# Editing a nanobody against a lipocalin-like domain

How does a binder cover greasy side chains when charged ones lie all around them? That is the problem posed by this site on a lipocalin-like domain-containing protein from Chitinophaga, where leucines and methionines share the surface with aspartates and glutamates. Every structure and binding effect described here is computed, not measured.

Target: MKQLVVRTFVTCILLAVTKFSYGFNSADTAFKRLITKEWKLSSYEEKGKKFPPAPQHKEDKMIFYQNNEVKSTDGGKVEYGIWKYDADKKTLTVIDNDSLEETVLKVVKLDEAGCILEYQDPQGGILKMYMLPGKVSSLENK

Starting nanobody: QVQLVESGGGLVQAEGSLRLSCLVSGDFFSLGTVGWYRQAPGKQREFVARINSAGNIYYADSVRGRFTISKDNSKKTLYLQMGSLQPEDTAVYYCRLKLLFSYWGQGTQVTVSS

Backbone model:
Amino acid sequence: MKQLVVRTFVTCILLAVTKFSYGFNSADTAFKRLITKEWKLSSYEEKGKKFPPAPQHKEDKMIFYQNNEVKSTDGGKVEYGIWKYDADKKTLTVIDNDSLEETVLKVVKLDEAGCILEYQDPQGGILKMYMLPGKVSSLENK
Amino acid sequence: QVQLVESGGGLVQAEGSLRLSCLVSGDFFSLGTVGWYRQAPGKQREFVARINSAGNIYYADSVRGRFTISKDNSKKTLYLQMGSLQPEDTAVYYCRLKLLFSYWGQGTQVTVSS
Repeated sequence: MKQLVVRTFVTCILLAVTKFSYGFNSADTAFKRLITKEWKLSSYEEKGKKFPPAPQHKEDKMIFYQNNEVKSTDGGKVEYGIWKYDADKKTLTVIDNDSLEETVLKVVKLDEAGCILEYQDPQGGILKMYMLPGKVSSLENK
Repeated sequence: QVQLVESGGGLVQAEGSLRLSCLVSGDFFSLGTVGWYRQAPGKQREFVARINSAGNIYYADSVRGRFTISKDNSKKTLYLQMGSLQPEDTAVYYCRLKLLFSYWGQGTQVTVSS
């Protein structure tokens, strides 16, 4: 009777621990799963008005990798960097490998259908960048 | 739409000086990193100088001490003061605004004669 109660209690604890572990998956892990794909630049928004990227930037994209690397195509030029996410501030930081410049962006929206990033200017200017998914999942096999 | 227009290029003698200007349209000027790049004939475009939105300044080694980058947020204008110019500084100079992606100007020619 004592061993049967101990076995039942251990089983309940293991199930509860597993359930709590799933319920406490970090916002960093959820963000990482969603952001790690190809994102194509779709439009900008300034002062509530949207406009398309300039013609030389219609093919601009970024590819975020699970190893925290990022590759960007910027007017036909390929650039490499790293990314990090701060879940408390909801900020994405992109660091260029060559220049070491940091770009800090507020994550306004990220889901399977789209990504909206906001550039924060201390002097009050706000730019939103709208990106749409390109390729999905195959990026992790490379 | 964001547009960048460079000016101030021209022909100058070695050891001379030039000031380049880049006017950036829209409100995006203060939001990103602004900088100067140059391309000599037959060469790849190379970094010259930049200022990020926090005001940190960076120079290529080849121009450090001779060139001074500055900006005026109220005028949405980026400047490059070029001193002690050498024939090797001959290039088309481009203005760049970098947010997540870049915007480029059409360039201004700088020619340094010996």

Numbering runs sequentially along each chain, rather than by an antibody scheme. Edits are always in the binder, and each mutant is compared with the best design so far, initially the starting nanobody.

## G32->T + R96->L

G32 in CDR1 grazes target Y119, while R96 in CDR3 forms salt bridges with target D74 and E79. Where does the prediction place this mutant: stronger binder, weaker binder, or no change?

Result: No change is predicted, and the starting design stays. T32 packs against Y119, L96 loses steady contact, and binder L99 and L100 gain packing on target M129 and T103, respectively. The added packing may offset the lost salt bridges.

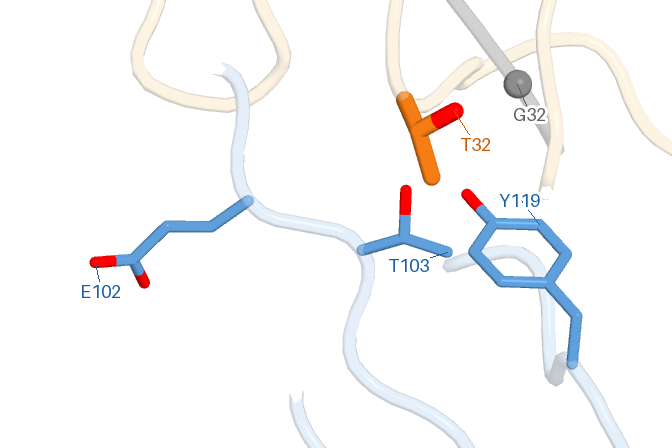
G32->T near target E102, T103 and Y119, with the old side chain gray, the new one orange and target residues blue. These views use one predicted model apiece and draw its polar contacts as dashes; the text goes by what most predictions agree on, which may be fewer bonds.

## S30->A + G32->V + F101->V

In CDR1, S30 hydrogen-bonds to target D121 and G32 brushes Y119. In CDR3, F101 rests against target L41, D60, K61, M62 and D74. Is this a gain-of-affinity combination?

Result: No, predicted affinity falls sharply, and no reliable pose emerges. Valine probably cannot fill the space of the phenyl ring, though alanine also removes a hydrogen-bonding group.

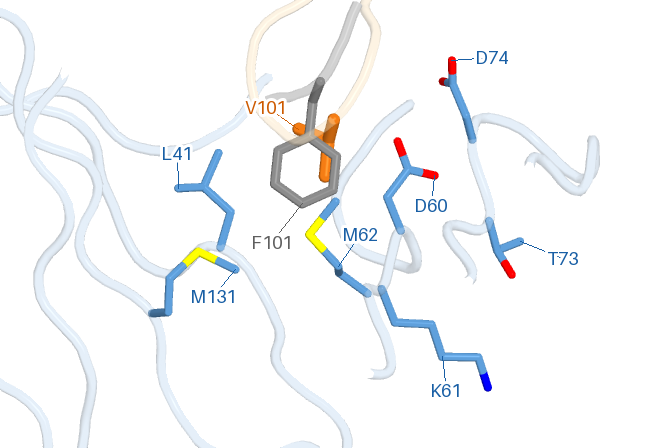
F101->V among target L41, D60, M62 and D74.

## G32->A + A54->D

G32 has only its light touch on target Y119, and A54 in CDR2 has no lasting contact. How do these edits affect predicted affinity?

Result: Predicted affinity decreases, and the binder's placement becomes uncertain. The old contacts do not explain this, particularly since the larger threonine was tolerated at position 32.

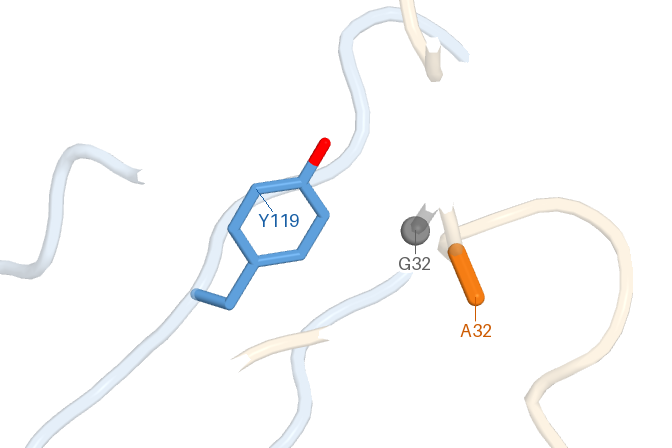
G32->A beside target Y119.

## K98->G + Y103->T

Both sit in CDR3. K98 pairs with target D74 and E79, while Y103 packs against and hydrogen-bonds to target Y44. Should we expect a boost in binding?

Result: No, expect a steep decline, with no dependable pose. Glycine removes a positive charge facing two acids and may loosen the loop, but its effect cannot be separated from that of Y103->T.

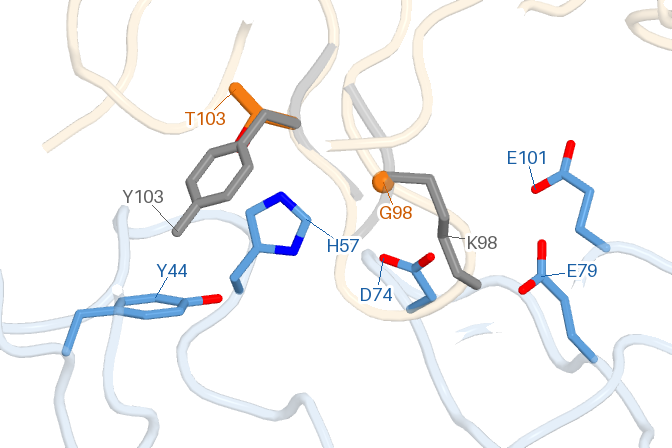
K98->G + Y103->T laid onto the earlier pose, near target Y44, H57, D74 and E79.

## R50->K + F101->V + Y103->G

R50 in CDR2 touches target S99 and forms a salt bridge with target E101. Binder F101 occupies the patch around target L41 and M62, and Y103 meets Y44. Is this mutant predicted to be a poorer binder than the best design so far?

Result: Yes, a much poorer one in the prediction, with its position unresolved. Lysine preserves the charge, so the loss of the rings, especially F101, is the likelier cause.

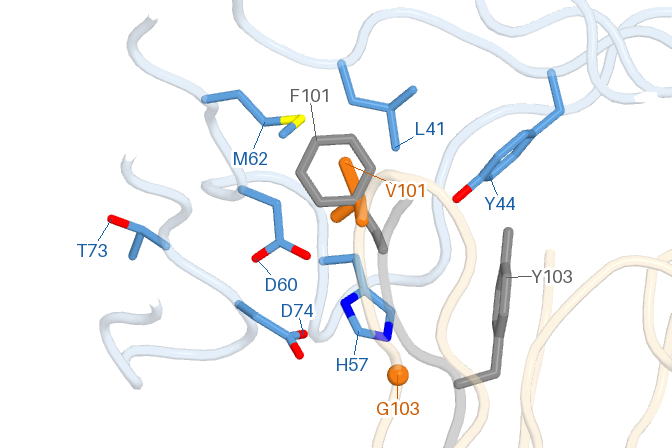
F101->V + Y103->G near target L41, Y44, H57 and M62.

## D27->G + L31->I + S102->T

D27 in CDR1 pairs with target K47 and makes a backbone hydrogen bond to E46, despite their like charges. L31 packs on target Y119 and D121, its backbone bonding to Y119. S102 in CDR3 hydrogen-bonds to target H57 and D74. What do these edits do to binding?

Result: They weaken predicted binding and leave no trustworthy pose. Losing the salt bridge or crowding the bonds of S102 with a methyl group could each contribute.

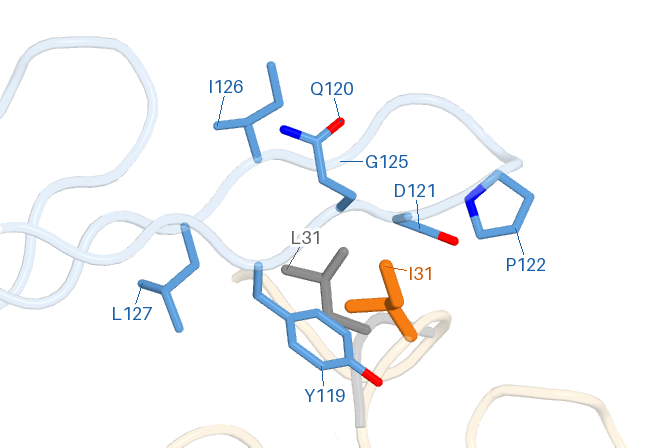
L31->I laid onto the earlier pose, beside target Y119, D121 and P122.

## L31->A + L100->M + Y103->D

L31 lies against target Y119 and D121, and Y103 against Y44. Binder L100 in CDR3 nestles among target M62, V94, L105 and M129. Which bin fits the prediction: stronger, weaker, or no change?

Result: No change is predicted, so the starting design remains. A31 keeps the contacts of leucine, M100 keeps all but V94, and D103 trades Y44 for a hydrogen bond to target H57. Binder F28 gains target D121 and G125, while D27 loses its backbone bond. Flexible, nonpolar methionine appears to be a fair substitute for leucine.

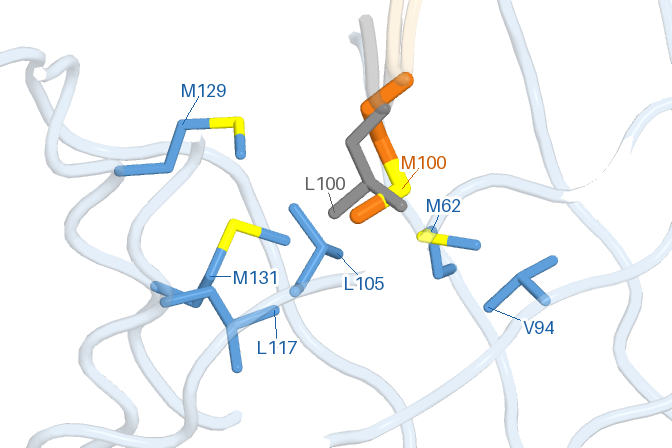
L100->M among target M62, V94, L105 and M129.

## F28->I + F101->S

F28 in CDR1 packs against target E46, F51 and L127, while F101 covers the patch around L41 and M62. Does this pair gain affinity?

Result: No, it greatly reduces predicted affinity, and the model cannot settle on a pose. Both rings go at once, and small, polar serine seems ill suited to covering leucine and methionine.

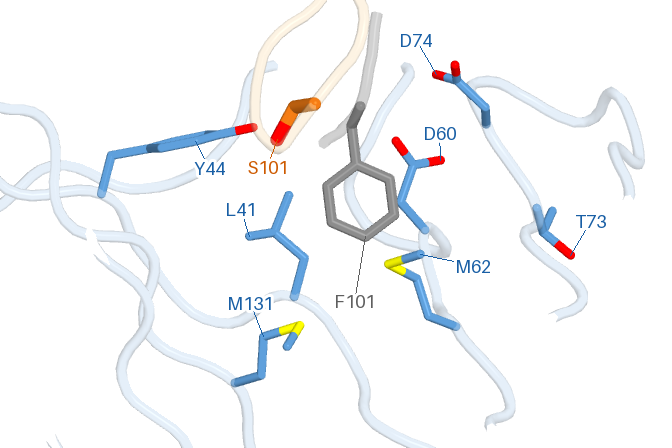
F101->S laid onto the earlier pose, near target L41, D60, M62 and D74.

## D27->W + L100->F

D27 contacts target E46 and K47, and binder L100 sits in the nonpolar cluster around target M62 and L105. What is the effect on predicted affinity?

Result: Predicted affinity drops, with no clear docking arrangement. A rigid ring may fit the cluster less well than leucine or methionine, although tryptophan also removes the charge that paired with K47.

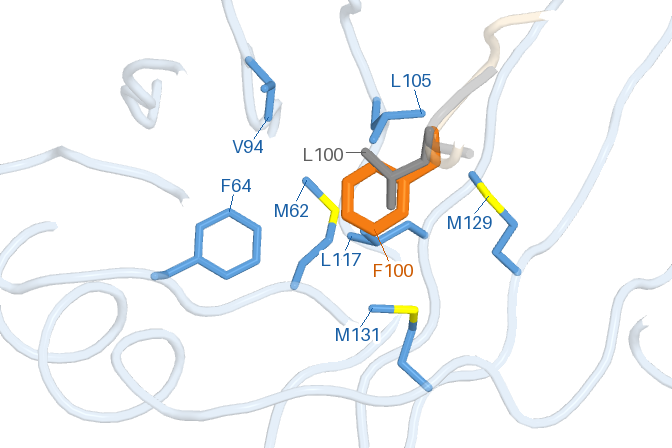
L100->F among target M62, V94, L105 and M129.

## K98->N + F101->N

K98 supplies salt bridges to target D74 and E79, and F101 supplies packing around L41 and M62. Should we expect two asparagines to boost binding?

Result: No, expect a large decline, and the pose is again uncertain. A short, neutral amide probably replaces neither the charge of lysine nor the broad nonpolar face of phenylalanine.

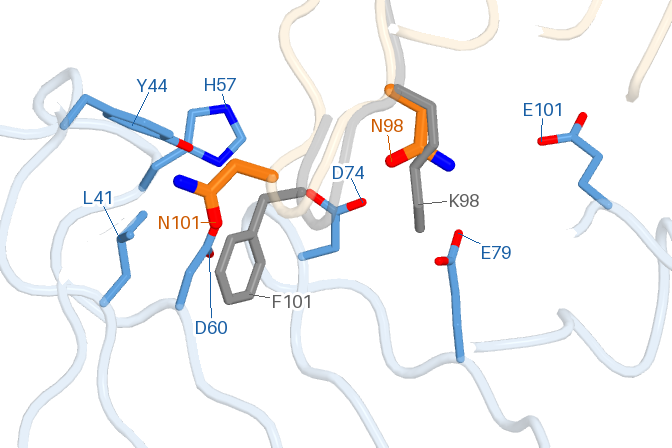
K98->N + F101->N laid onto the earlier pose, near target L41, D60, D74 and E79.

## S30->E + T33->N + Y103->E

S30 hydrogen-bonds to target D121, T33 in CDR1 just reaches target E101, and Y103 leans on Y44. Does the prediction make this a poorer binder than the best design so far?

Result: No, it is predicted to bind far better and becomes the best design so far. N33 packs on target E101 and hydrogen-bonds to the backbone of E102. E103 bonds to target H57, while E30 only skims D121 and Q123.

Binder F28 gains target D121 and G125, L31 shifts its packing from Y119 to P122, and D27 loses its salt bridge and backbone bond. The H57 bond also appeared with D103 without a net gain, so N33 is a plausible contributor, though no edit is isolated.

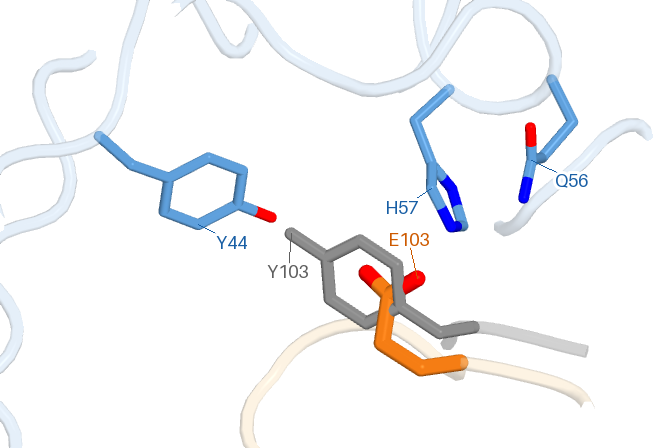
Y103->E beside target Y44, Q56 and H57.

## L31->V + N52->R

L31 now packs on target P122 and keeps its backbone bond to Y119. N52 in CDR2 rests on target E101. What happens to binding?

Result: Predicted binding strengthens, and both edits join the best design so far. V31 keeps the backbone bond and packs on both Y119 and P122. R52 lies against target L100 and E101 and hydrogen-bonds to the backbone of S99, a bond that binder R50 gives up. Arginine's reach and charge may suit this acidic stretch, and valine's extra packing may help too.

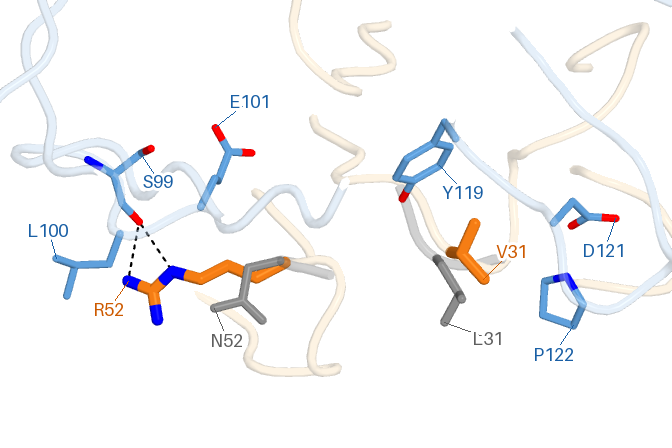
L31->V + N52->R near target S99, L100, E101, Y119 and P122.

## N33->D + S53->G + L99->E

N33 and CDR2's S53 both hydrogen-bond to the backbone of target E102. L99 in CDR3 packs on target Y119 and makes a backbone bond to T103. Is the predicted binder stronger, weaker, or unchanged?

Result: Much weaker in the prediction, and it adopts a different pose. D33 and G53 have no stable contacts, while E99 lands against target K77 and the like-charged D74. Removing hydrogen-bond donors and adding acids to face an acidic surface probably undermines the earlier arrangement.

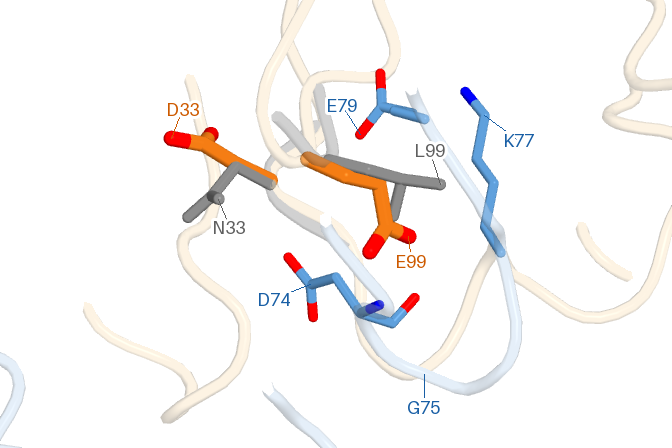
L99->E + N33->D near target D74, K77 and E79, with the old binder laid onto the new pose.

## F28->M + E30->W + N33->H

F28 now spreads over target Y119, D121, G125, I126 and L127. E30 grazes Q123, and N33 engages E101 and the E102 backbone. Do these edits bring a gain of affinity?

Result: No, they reduce predicted affinity. M28 moves to target Y44 and F51, W30 scarcely meets D121, and H33 packs on E101 and E102 while bonding to T103. Binder F29 and L99 gain packing, but Q1 leaves target F51 and V31 loses its backbone bond. The new contacts apparently fail to compensate for the disturbed CDR1.

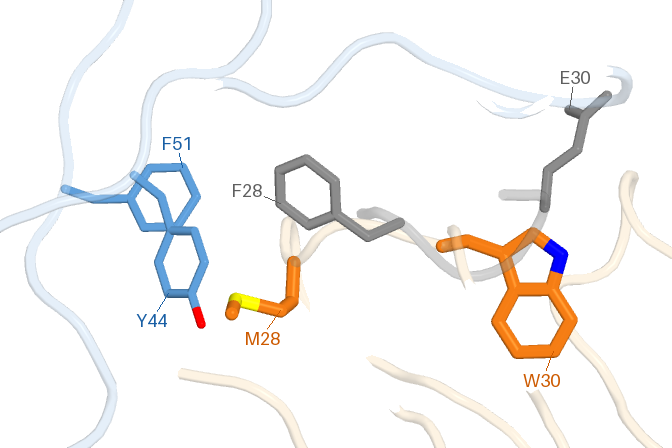
F28->M + E30->W near target Y44 and F51, with the old binder laid onto the new pose.

## R50->D + R52->W + L99->A

The two arginines cover target S99, L100 and E101, with R50 forming a salt bridge. Binder L99 meets target Y119 and T103. How does predicted affinity respond?

Result: Predicted affinity decreases greatly, and no convincing pose is found. Replacing two positive charges with an acid and a bulky ring probably sits badly with E101, while alanine offers less packing.

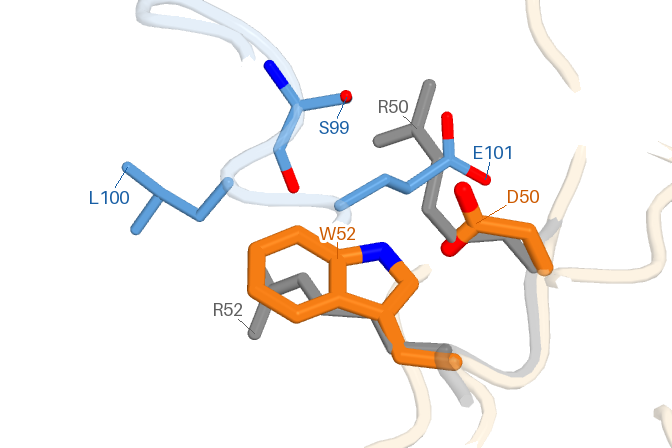
R50->D + R52->W laid onto the earlier pose, near target S99, L100 and E101.

## L99->V + L100->D

Binder L99 touches target Y119 and T103, and its neighbor L100 sits among target M62, V94, L105 and M129. Should we expect a boost?

Result: No, expect a severe decline, with the binder's placement in doubt. Burying a carboxylate among nonpolar groups is probably costly, and the shorter valine may add to the loss.

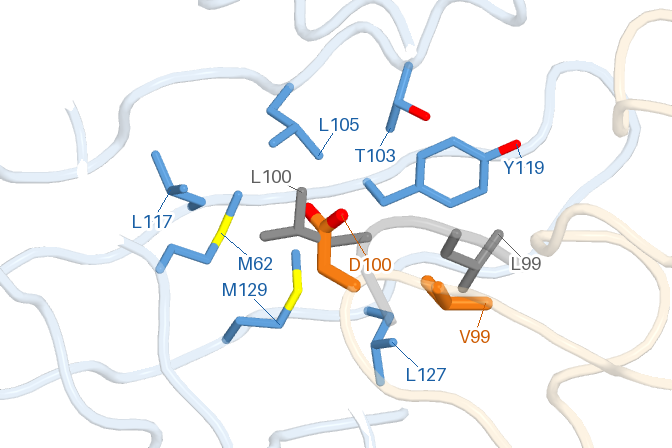
L99->V + L100->D near target M62, L105, Y119 and M129.

## What this target wants

The best design overall carries S30->E + L31->V + T33->N + N52->R + Y103->E. It is predicted to bind far better than the start, with moderate confidence in the modelled interface.

Final nanobody: QVQLVESGGGLVQAEGSLRLSCLVSGDFFEVGNVGWYRQAPGKQREFVARIRSAGNIYYADSVRGRFTISKDNSKKTLYLQMGSLQPEDTAVYYCRLKLLFSEWGQGTQVTVSS

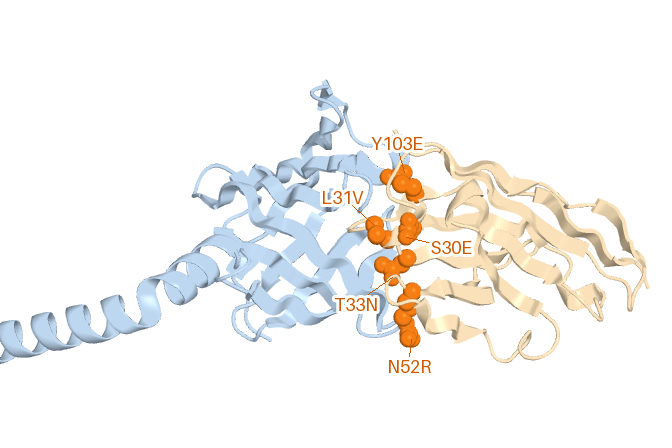
The final complex, with the target pale blue, the binder pale orange and side chains changed from the start as orange spheres.

The predictions favor a nonpolar CDR3 core: leucine at 99 against target Y119, leucine or methionine at 100 near M62, L105 and M129, and phenylalanine at 101 near L41 and M62. In CDR1, they favor F28 over target G125 to L127, with V31 against Y119 and P122.

Around that core, they favor positive charges and hydrogen-bonding groups. Binder R50, R52 and R96 face target E101, K98 pairs with target E79 and D96, N33 and S53 bond to the E102 backbone, and S102 bonds to H57 and D74. Acids are accommodated at binder positions 30 and 103.

The predictions discourage shrinking F101, neutralizing K98, or placing acids at binder positions 33, 50, 99 and 100. Because every mutant combines edits, these preferences remain inferences.